The target is a WXG100 family type VII secretion target from Streptomyces.

Target sequence, possibly one domain of the protein: MSHTFEELVAKQRAADEAHTRVEQLRETYGPPAQERWTGTQSGTYETALRAWRDLARDLQTALSEYASEAGRPRPEIETEVERAARSGPADGGAPGTDGA

Starting nanobody, numbered sequentially along the chain: EVQLVESGGGVVQPGGSLRLSCAASGFFFSRRIMYWYRQAAGIERELIAAISPFGKTKYVDSVKGRFTISRDNSENTMYLQMNSLRAEDTGLYYCARSADVLNFTLSPDVEIDSWGQGTLVTVSS

Nothing here is measured; all structures and effects on binding are a model's predictions.

Does the binder attach better after Lys56→Asp in CDR2?

Result: Yes, it is predicted to attach better. Lys56 has no lasting contact with the target, whereas Asp56 forms a salt bridge with target Arg26, so the gain probably comes from pairing opposite charges. This mutant becomes the current lead.

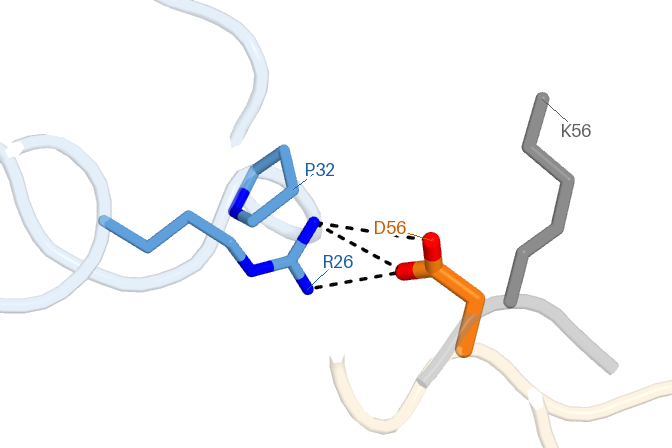
Lys56→Asp, with the old side chain in gray, the new one in orange, and target Arg26 and Pro32 in blue. These views use one predicted model apiece and draw its polar contacts as dashes; some don't hold up in repeat predictions, and the text doesn't count them.

Is Asp113→Phe in CDR3 favourable or unfavourable for binding?

Result: Strongly unfavourable, the model predicts. Asp113 rests against target Pro75, close to the like charge of Glu78. Phenylalanine keeps that packing and reaches target Arg74, but the binder's Arg97 loses its salt bridge to Glu78, which may outweigh the added contact.

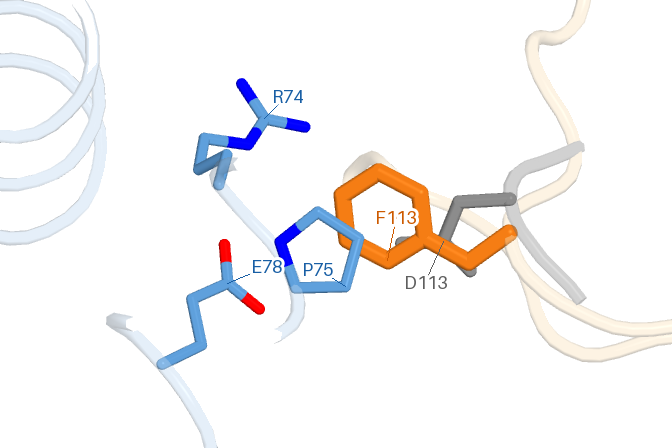
Asp113→Phe beside target Arg74, Pro75 and Glu78.

After Leu102→Gly in CDR3, how well does the nanobody bind?

Result: It is expected to bind far less well. Leucine nestles against target Trp52, Arg53, Ala56 and Arg57, a helical patch that glycine only grazes. Neighbouring CDR3 contacts rearrange but apparently cannot replace the missing hydrophobic side chain.

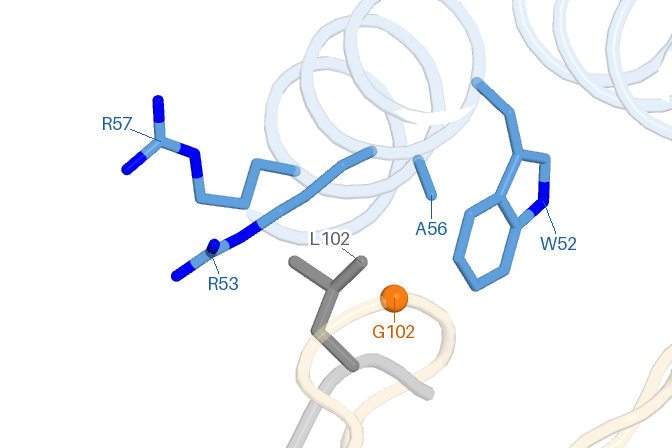
Leu102→Gly with target Trp52, Arg53, Ala56 and Arg57.

Where does the CDR1 mutant Phe28→Arg land relative to the current lead?

Result: Far below it in the predictions. Phenylalanine lies against target Glu82 and Arg86. Arginine gains a salt bridge to target Asp16, but brings positive charge near Arg86 and loses the backbone hydrogen bond to Glu82. CDR3 also loses hydrogen bonds to target Gln60, so the new bridge seems a poor trade.

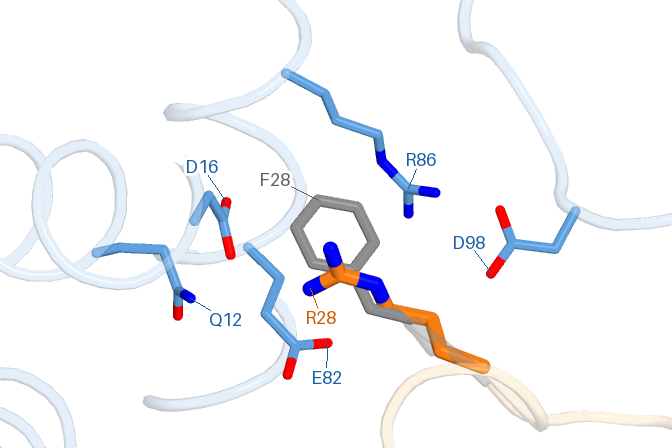
Phe28→Arg among target Gln12, Asp16, Glu82 and Arg86.

Is binding impaired by Asp113→Arg in CDR3?

Result: Yes, predicted binding is severely impaired. Reversing the charge turns an apparent repulsion from target Glu78 into a salt bridge, yet binder Arg97 loses its own bridge to that glutamate. CDR3 hydrogen bonds to target Arg74 and Gln60 go too. Asp113 may matter mainly for keeping Arg97 in place.

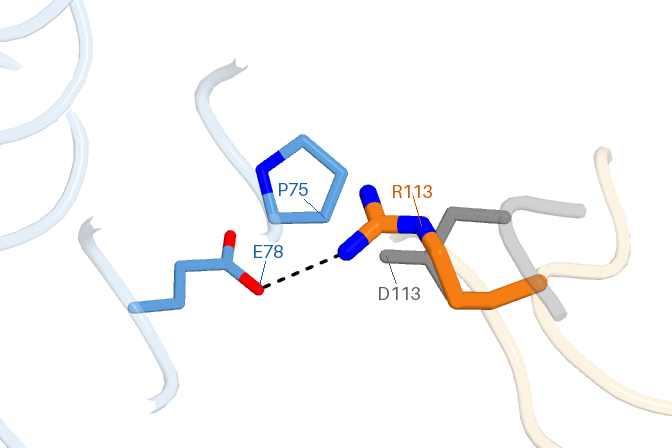
Asp113→Arg beside target Pro75 and Glu78.

Does Asp113→Ile make the binder hold the target better?

Result: No, the modelled hold is much weaker. Isoleucine gives up the packing against target Pro75, and the Arg97 bridge to target Glu78 disappears again. Aromatic, basic and aliphatic replacements all share that loss, suggesting that the aspartate helps organise CDR3.

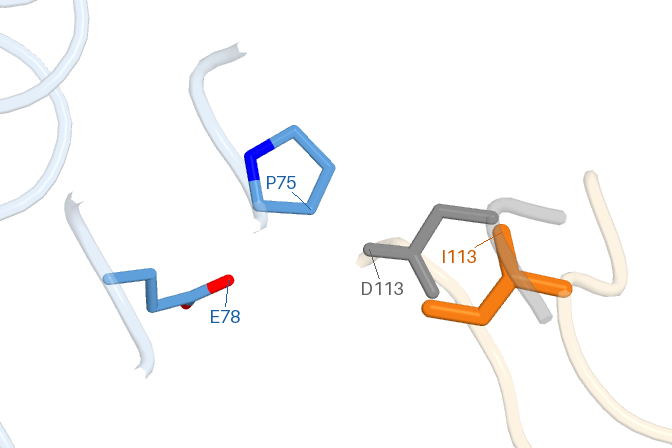
Asp113→Ile with target Pro75 and Glu78.

Would you call Leu102→Phe in CDR3 favourable or unfavourable?

Result: Unfavourable, by prediction. The ring keeps leucine's contacts with target Arg53, Ala56 and Arg57 but trades Trp52 for Gln60, while CDR1 loses backbone hydrogen bonds to target Glu82 and His19. Shape appears to matter here as well as hydrophobicity.

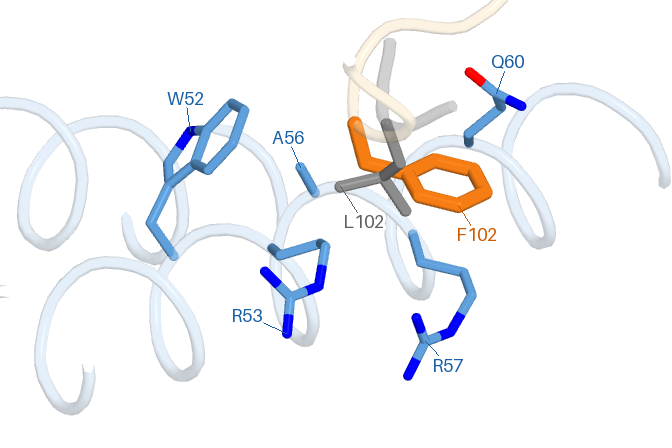
Leu102→Phe with target Trp52, Arg53, Ala56, Arg57 and Gln60.

How well does the nanobody bind with Arg32→Asn in CDR1?

Result: Much less well, according to the model. Arg32 forms a salt bridge with target Glu78, which a short, neutral asparagine cannot make. That is a plausible cause, but the mutant cannot be placed reliably on the target, so its contacts are unknown.

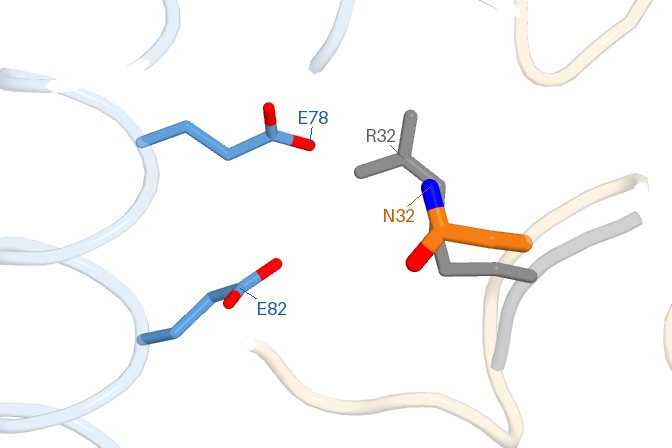
Arg32→Asn with target Glu78 and Glu82.

Does Arg97→His in CDR3 land above or below the current lead?

Result: Its predicted place is far below. Arginine bridges to target Glu78, whereas histidine, shorter and mostly uncharged, finds no stable partner on the target. CDR3 hydrogen bonds are also lost or rearranged. Like the Asp113 mutants, this one points to the importance of that bridge.

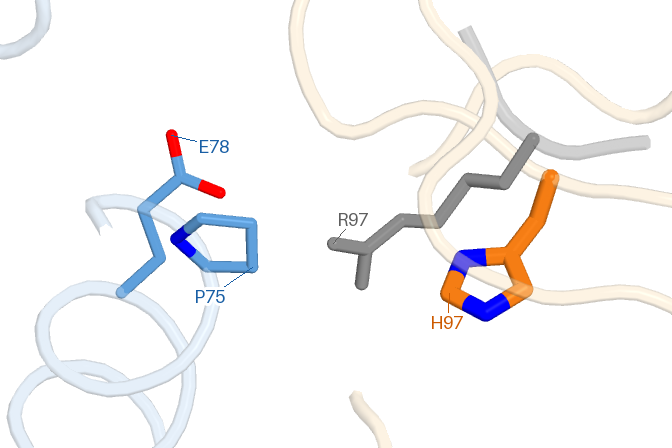
Arg97→His near target Pro75 and Glu78.

Does Phe27→Trp in CDR1 impair binding?

Result: Yes, computed binding drops sharply. Phenylalanine only brushes target Glu82, and tryptophan only brushes Thr79. The losses appear in CDR3, which gives up contacts with target Gln60, Arg74 and Pro75, perhaps because the larger ring disturbs how the loops sit together.

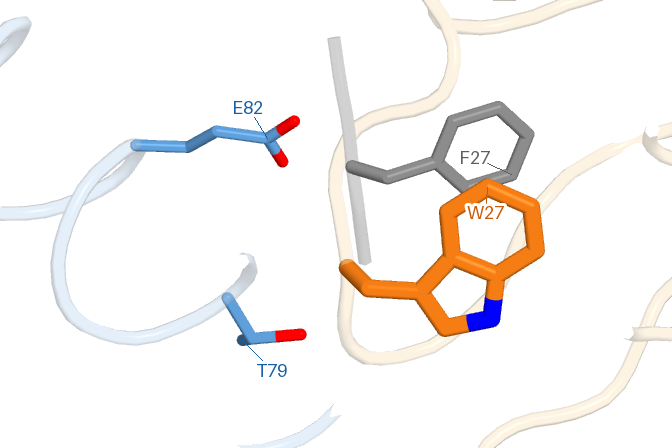
Phe27→Trp near target Thr79 and Glu82.

Is attachment better after Gly26→Lys in CDR1?

Result: No, it is predicted to be weaker. A glancing contact with target Thr79 gives way to one with Arg83. Binder Phe28 loses its backbone hydrogen bond to target Glu82, and binder Phe54 its packing against target Glu23. Glycine may permit a loop shape that suits lysine less well.

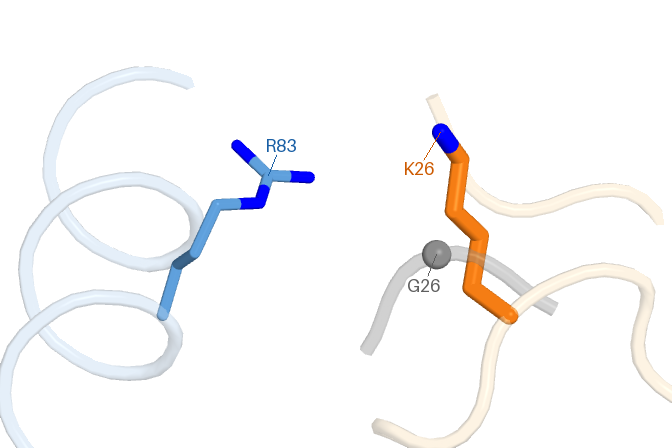
Gly26→Lys near target Arg83.

Is Arg32→His in CDR1 a favourable edit or an unfavourable one?

Result: Very unfavourable in the model. Histidine makes a hydrogen bond to target Glu82 in place of the salt bridge to Glu78. Together with the asparagine mutant, this suggests that the position needs arginine's reach and charge.

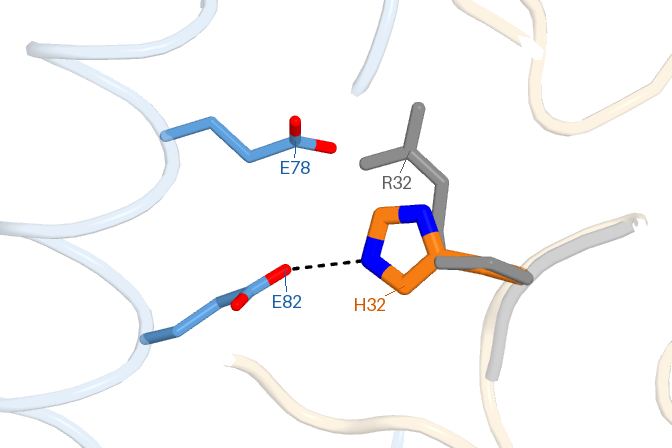
Arg32→His beside target Glu78 and Glu82.

After Phe28→Leu in CDR1, how does binding fare?

Result: It is expected to improve. Leucine keeps both the backbone hydrogen bond to target Glu82 and the packing against Glu82 and Arg86, so the contacts do not explain the gain. A smaller nonpolar side chain may simply fit more easily. Leu28 joins Asp56 in the current lead.

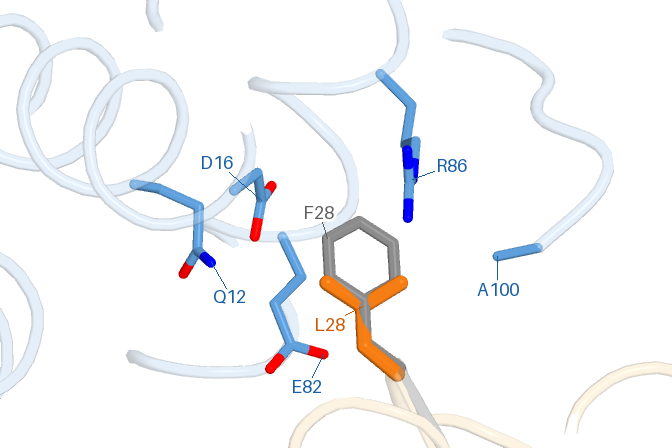
Phe28→Leu among target Gln12, Asp16, Glu82 and Arg86.

Where does Leu102→Tyr in CDR3 stand against the current lead?

Result: Below it, as computed. Like phenylalanine, tyrosine trades target Trp52 for Gln60. Binder Leu28 also loses its hydrogen bond to target Glu82, and binder Arg97 its bridge to target Glu78. Glycine and both rings forfeit close packing with Trp52, which may be leucine's advantage.

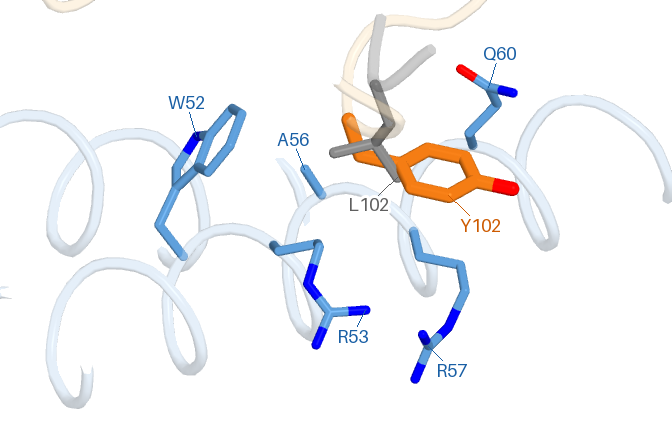
Leu102→Tyr with target Trp52, Arg53, Ala56, Arg57 and Gln60.

Is binding impaired by Phe104→Leu in CDR3?

Result: Yes, it is predicted to weaken. Neither side chain stays in touch with the target, so the contacts offer no explanation. The ring might support the loop from within the nanobody.

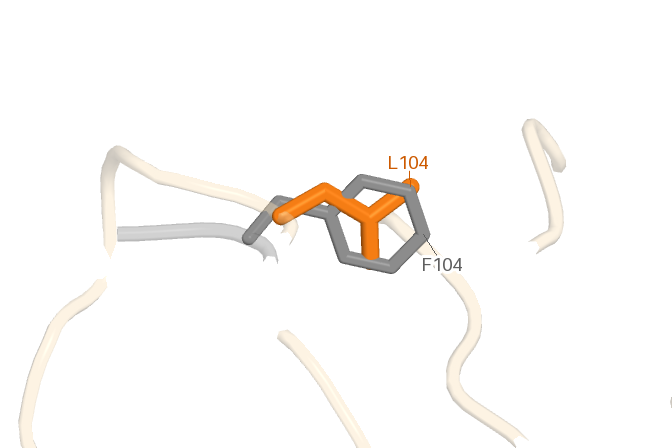
Phe104→Leu, with no target residue close enough to be drawn.

Does the binder attach better with Arg31→Lys in CDR1?

Result: No, it is modelled as attaching far less well. Arginine forms a salt bridge with target Asp16, and both hydrogen bonds to and lies against His19. The lysine mutant has no dependable modelled arrangement on the target. Since the charge is unchanged, arginine's flat, hydrogen-bonding guanidinium group probably matters.

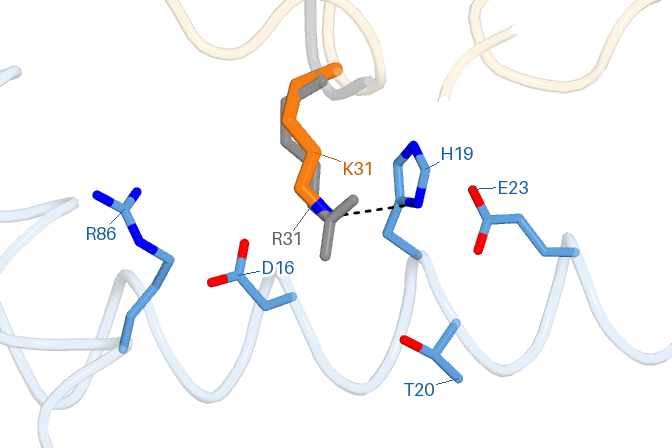
Arg31→Lys with target Asp16, His19, Thr20 and Glu23.

Is Phe54→Leu in CDR2 favourable or unfavourable?

Result: Strongly unfavourable for predicted binding. The ring sits among target His19, Val22, Glu23, Arg26 and Trp52, of which leucine retains only Val22 and Arg26. Binder Ser30 also loses its backbone hydrogen bond to His19. Leucine seems too small to cover this surface.

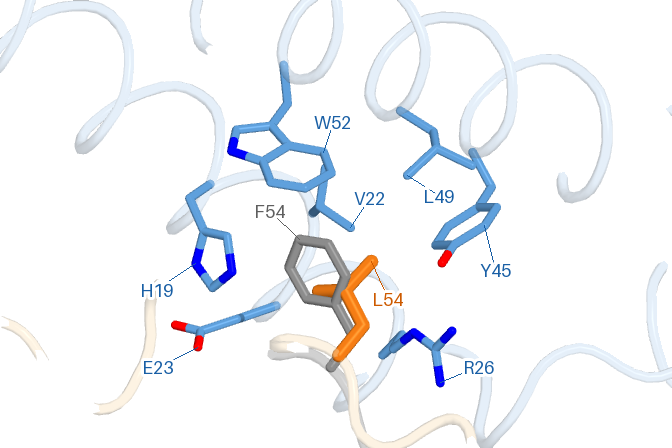
Phe54→Leu among target His19, Val22, Glu23, Arg26 and Trp52.

How well does the nanobody bind after Leu28→Tyr in CDR1?

Result: Less well, the model predicts. Tyrosine makes the same contacts with target Glu82 and Arg86, leaving the cause uncertain. Still, leucine outranks phenylalanine, tyrosine and arginine, which is consistent with a preference for a compact nonpolar side chain.

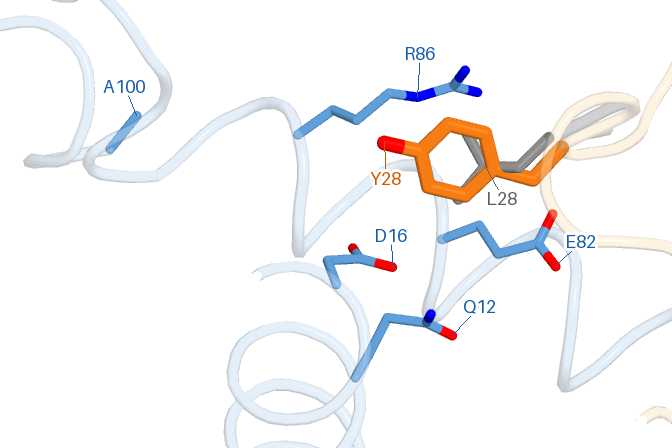
Leu28→Tyr among target Gln12, Asp16, Glu82 and Arg86.

Where does the CDR2 mutant Pro53→Ser land relative to the current lead?

Result: Above it in the predictions. Proline only skims target His19, whereas serine packs against it and forms a hydrogen bond. Binder Ser30 loses its own bond to His19, but binder Arg31 gains a hydrogen bond to target Thr20 and a salt bridge to Glu23. This richer polar network probably explains the improvement, and the edit is kept.

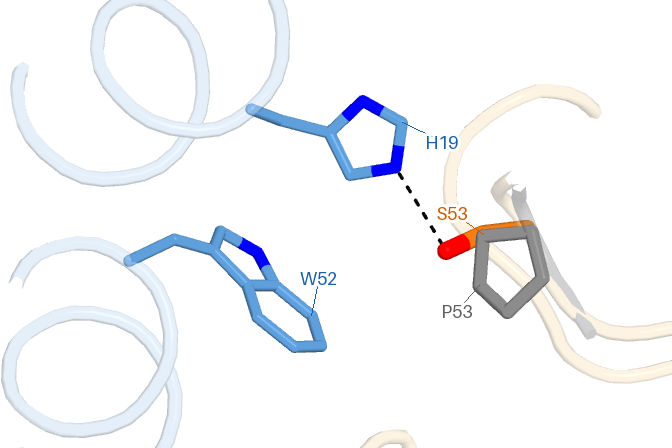
Pro53→Ser beside target His19 and Trp52.

The best design overall carries Phe28→Leu/Pro53→Ser/Lys56→Asp. It is predicted to bind far better than the starting nanobody, and its interface is modelled with confidence.

Final sequence: EVQLVESGGGVVQPGGSLRLSCAASGFLFSRRIMYWYRQAAGIERELIAAISSFGDTKYVDSVKGRFTISRDNSENTMYLQMNSLRAEDTGLYYCARSADVLNFTLSPDVEIDSWGQGTLVTVSS

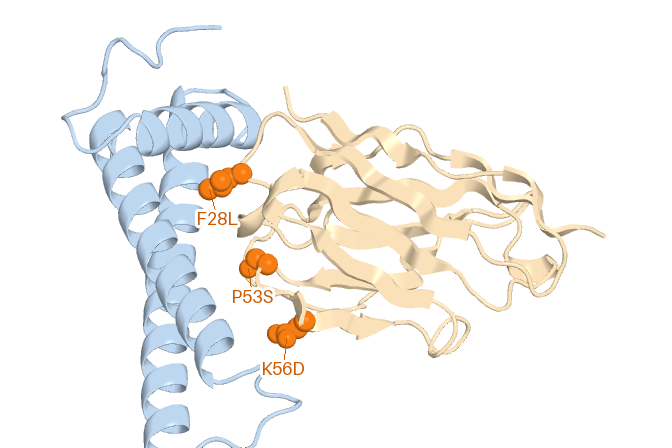
The whole final complex, with the target in pale blue, the binder in pale orange, and the side chains of Phe28→Leu/Pro53→Ser/Lys56→Asp as orange spheres.

What, then, does this target want from a binder? The predictions favour matched charges along its helices: binder Arg32 and Arg97 facing target Glu78, binder Arg31 facing target Asp16 and Glu23, and binder Asp56 facing target Arg26. They also favour side chains sized to each site. That means an aromatic ring at binder position 54 against target His19 and Trp52, leucine at 102 against target Trp52 and its neighbours, leucine at 28 against target Glu82 and Arg86, and a small hydrogen-bonding serine at 53 beside target His19.

They disfavour replacing the interface arginines, even with lysine at 31, shrinking 54 or 102, placing rings at 28 or 102, and bringing positive charge at 28 near target Arg86. They also favour keeping binder Gly26, Phe27, Phe104 and Asp113, which make little direct contact but may hold the binding loops in shape.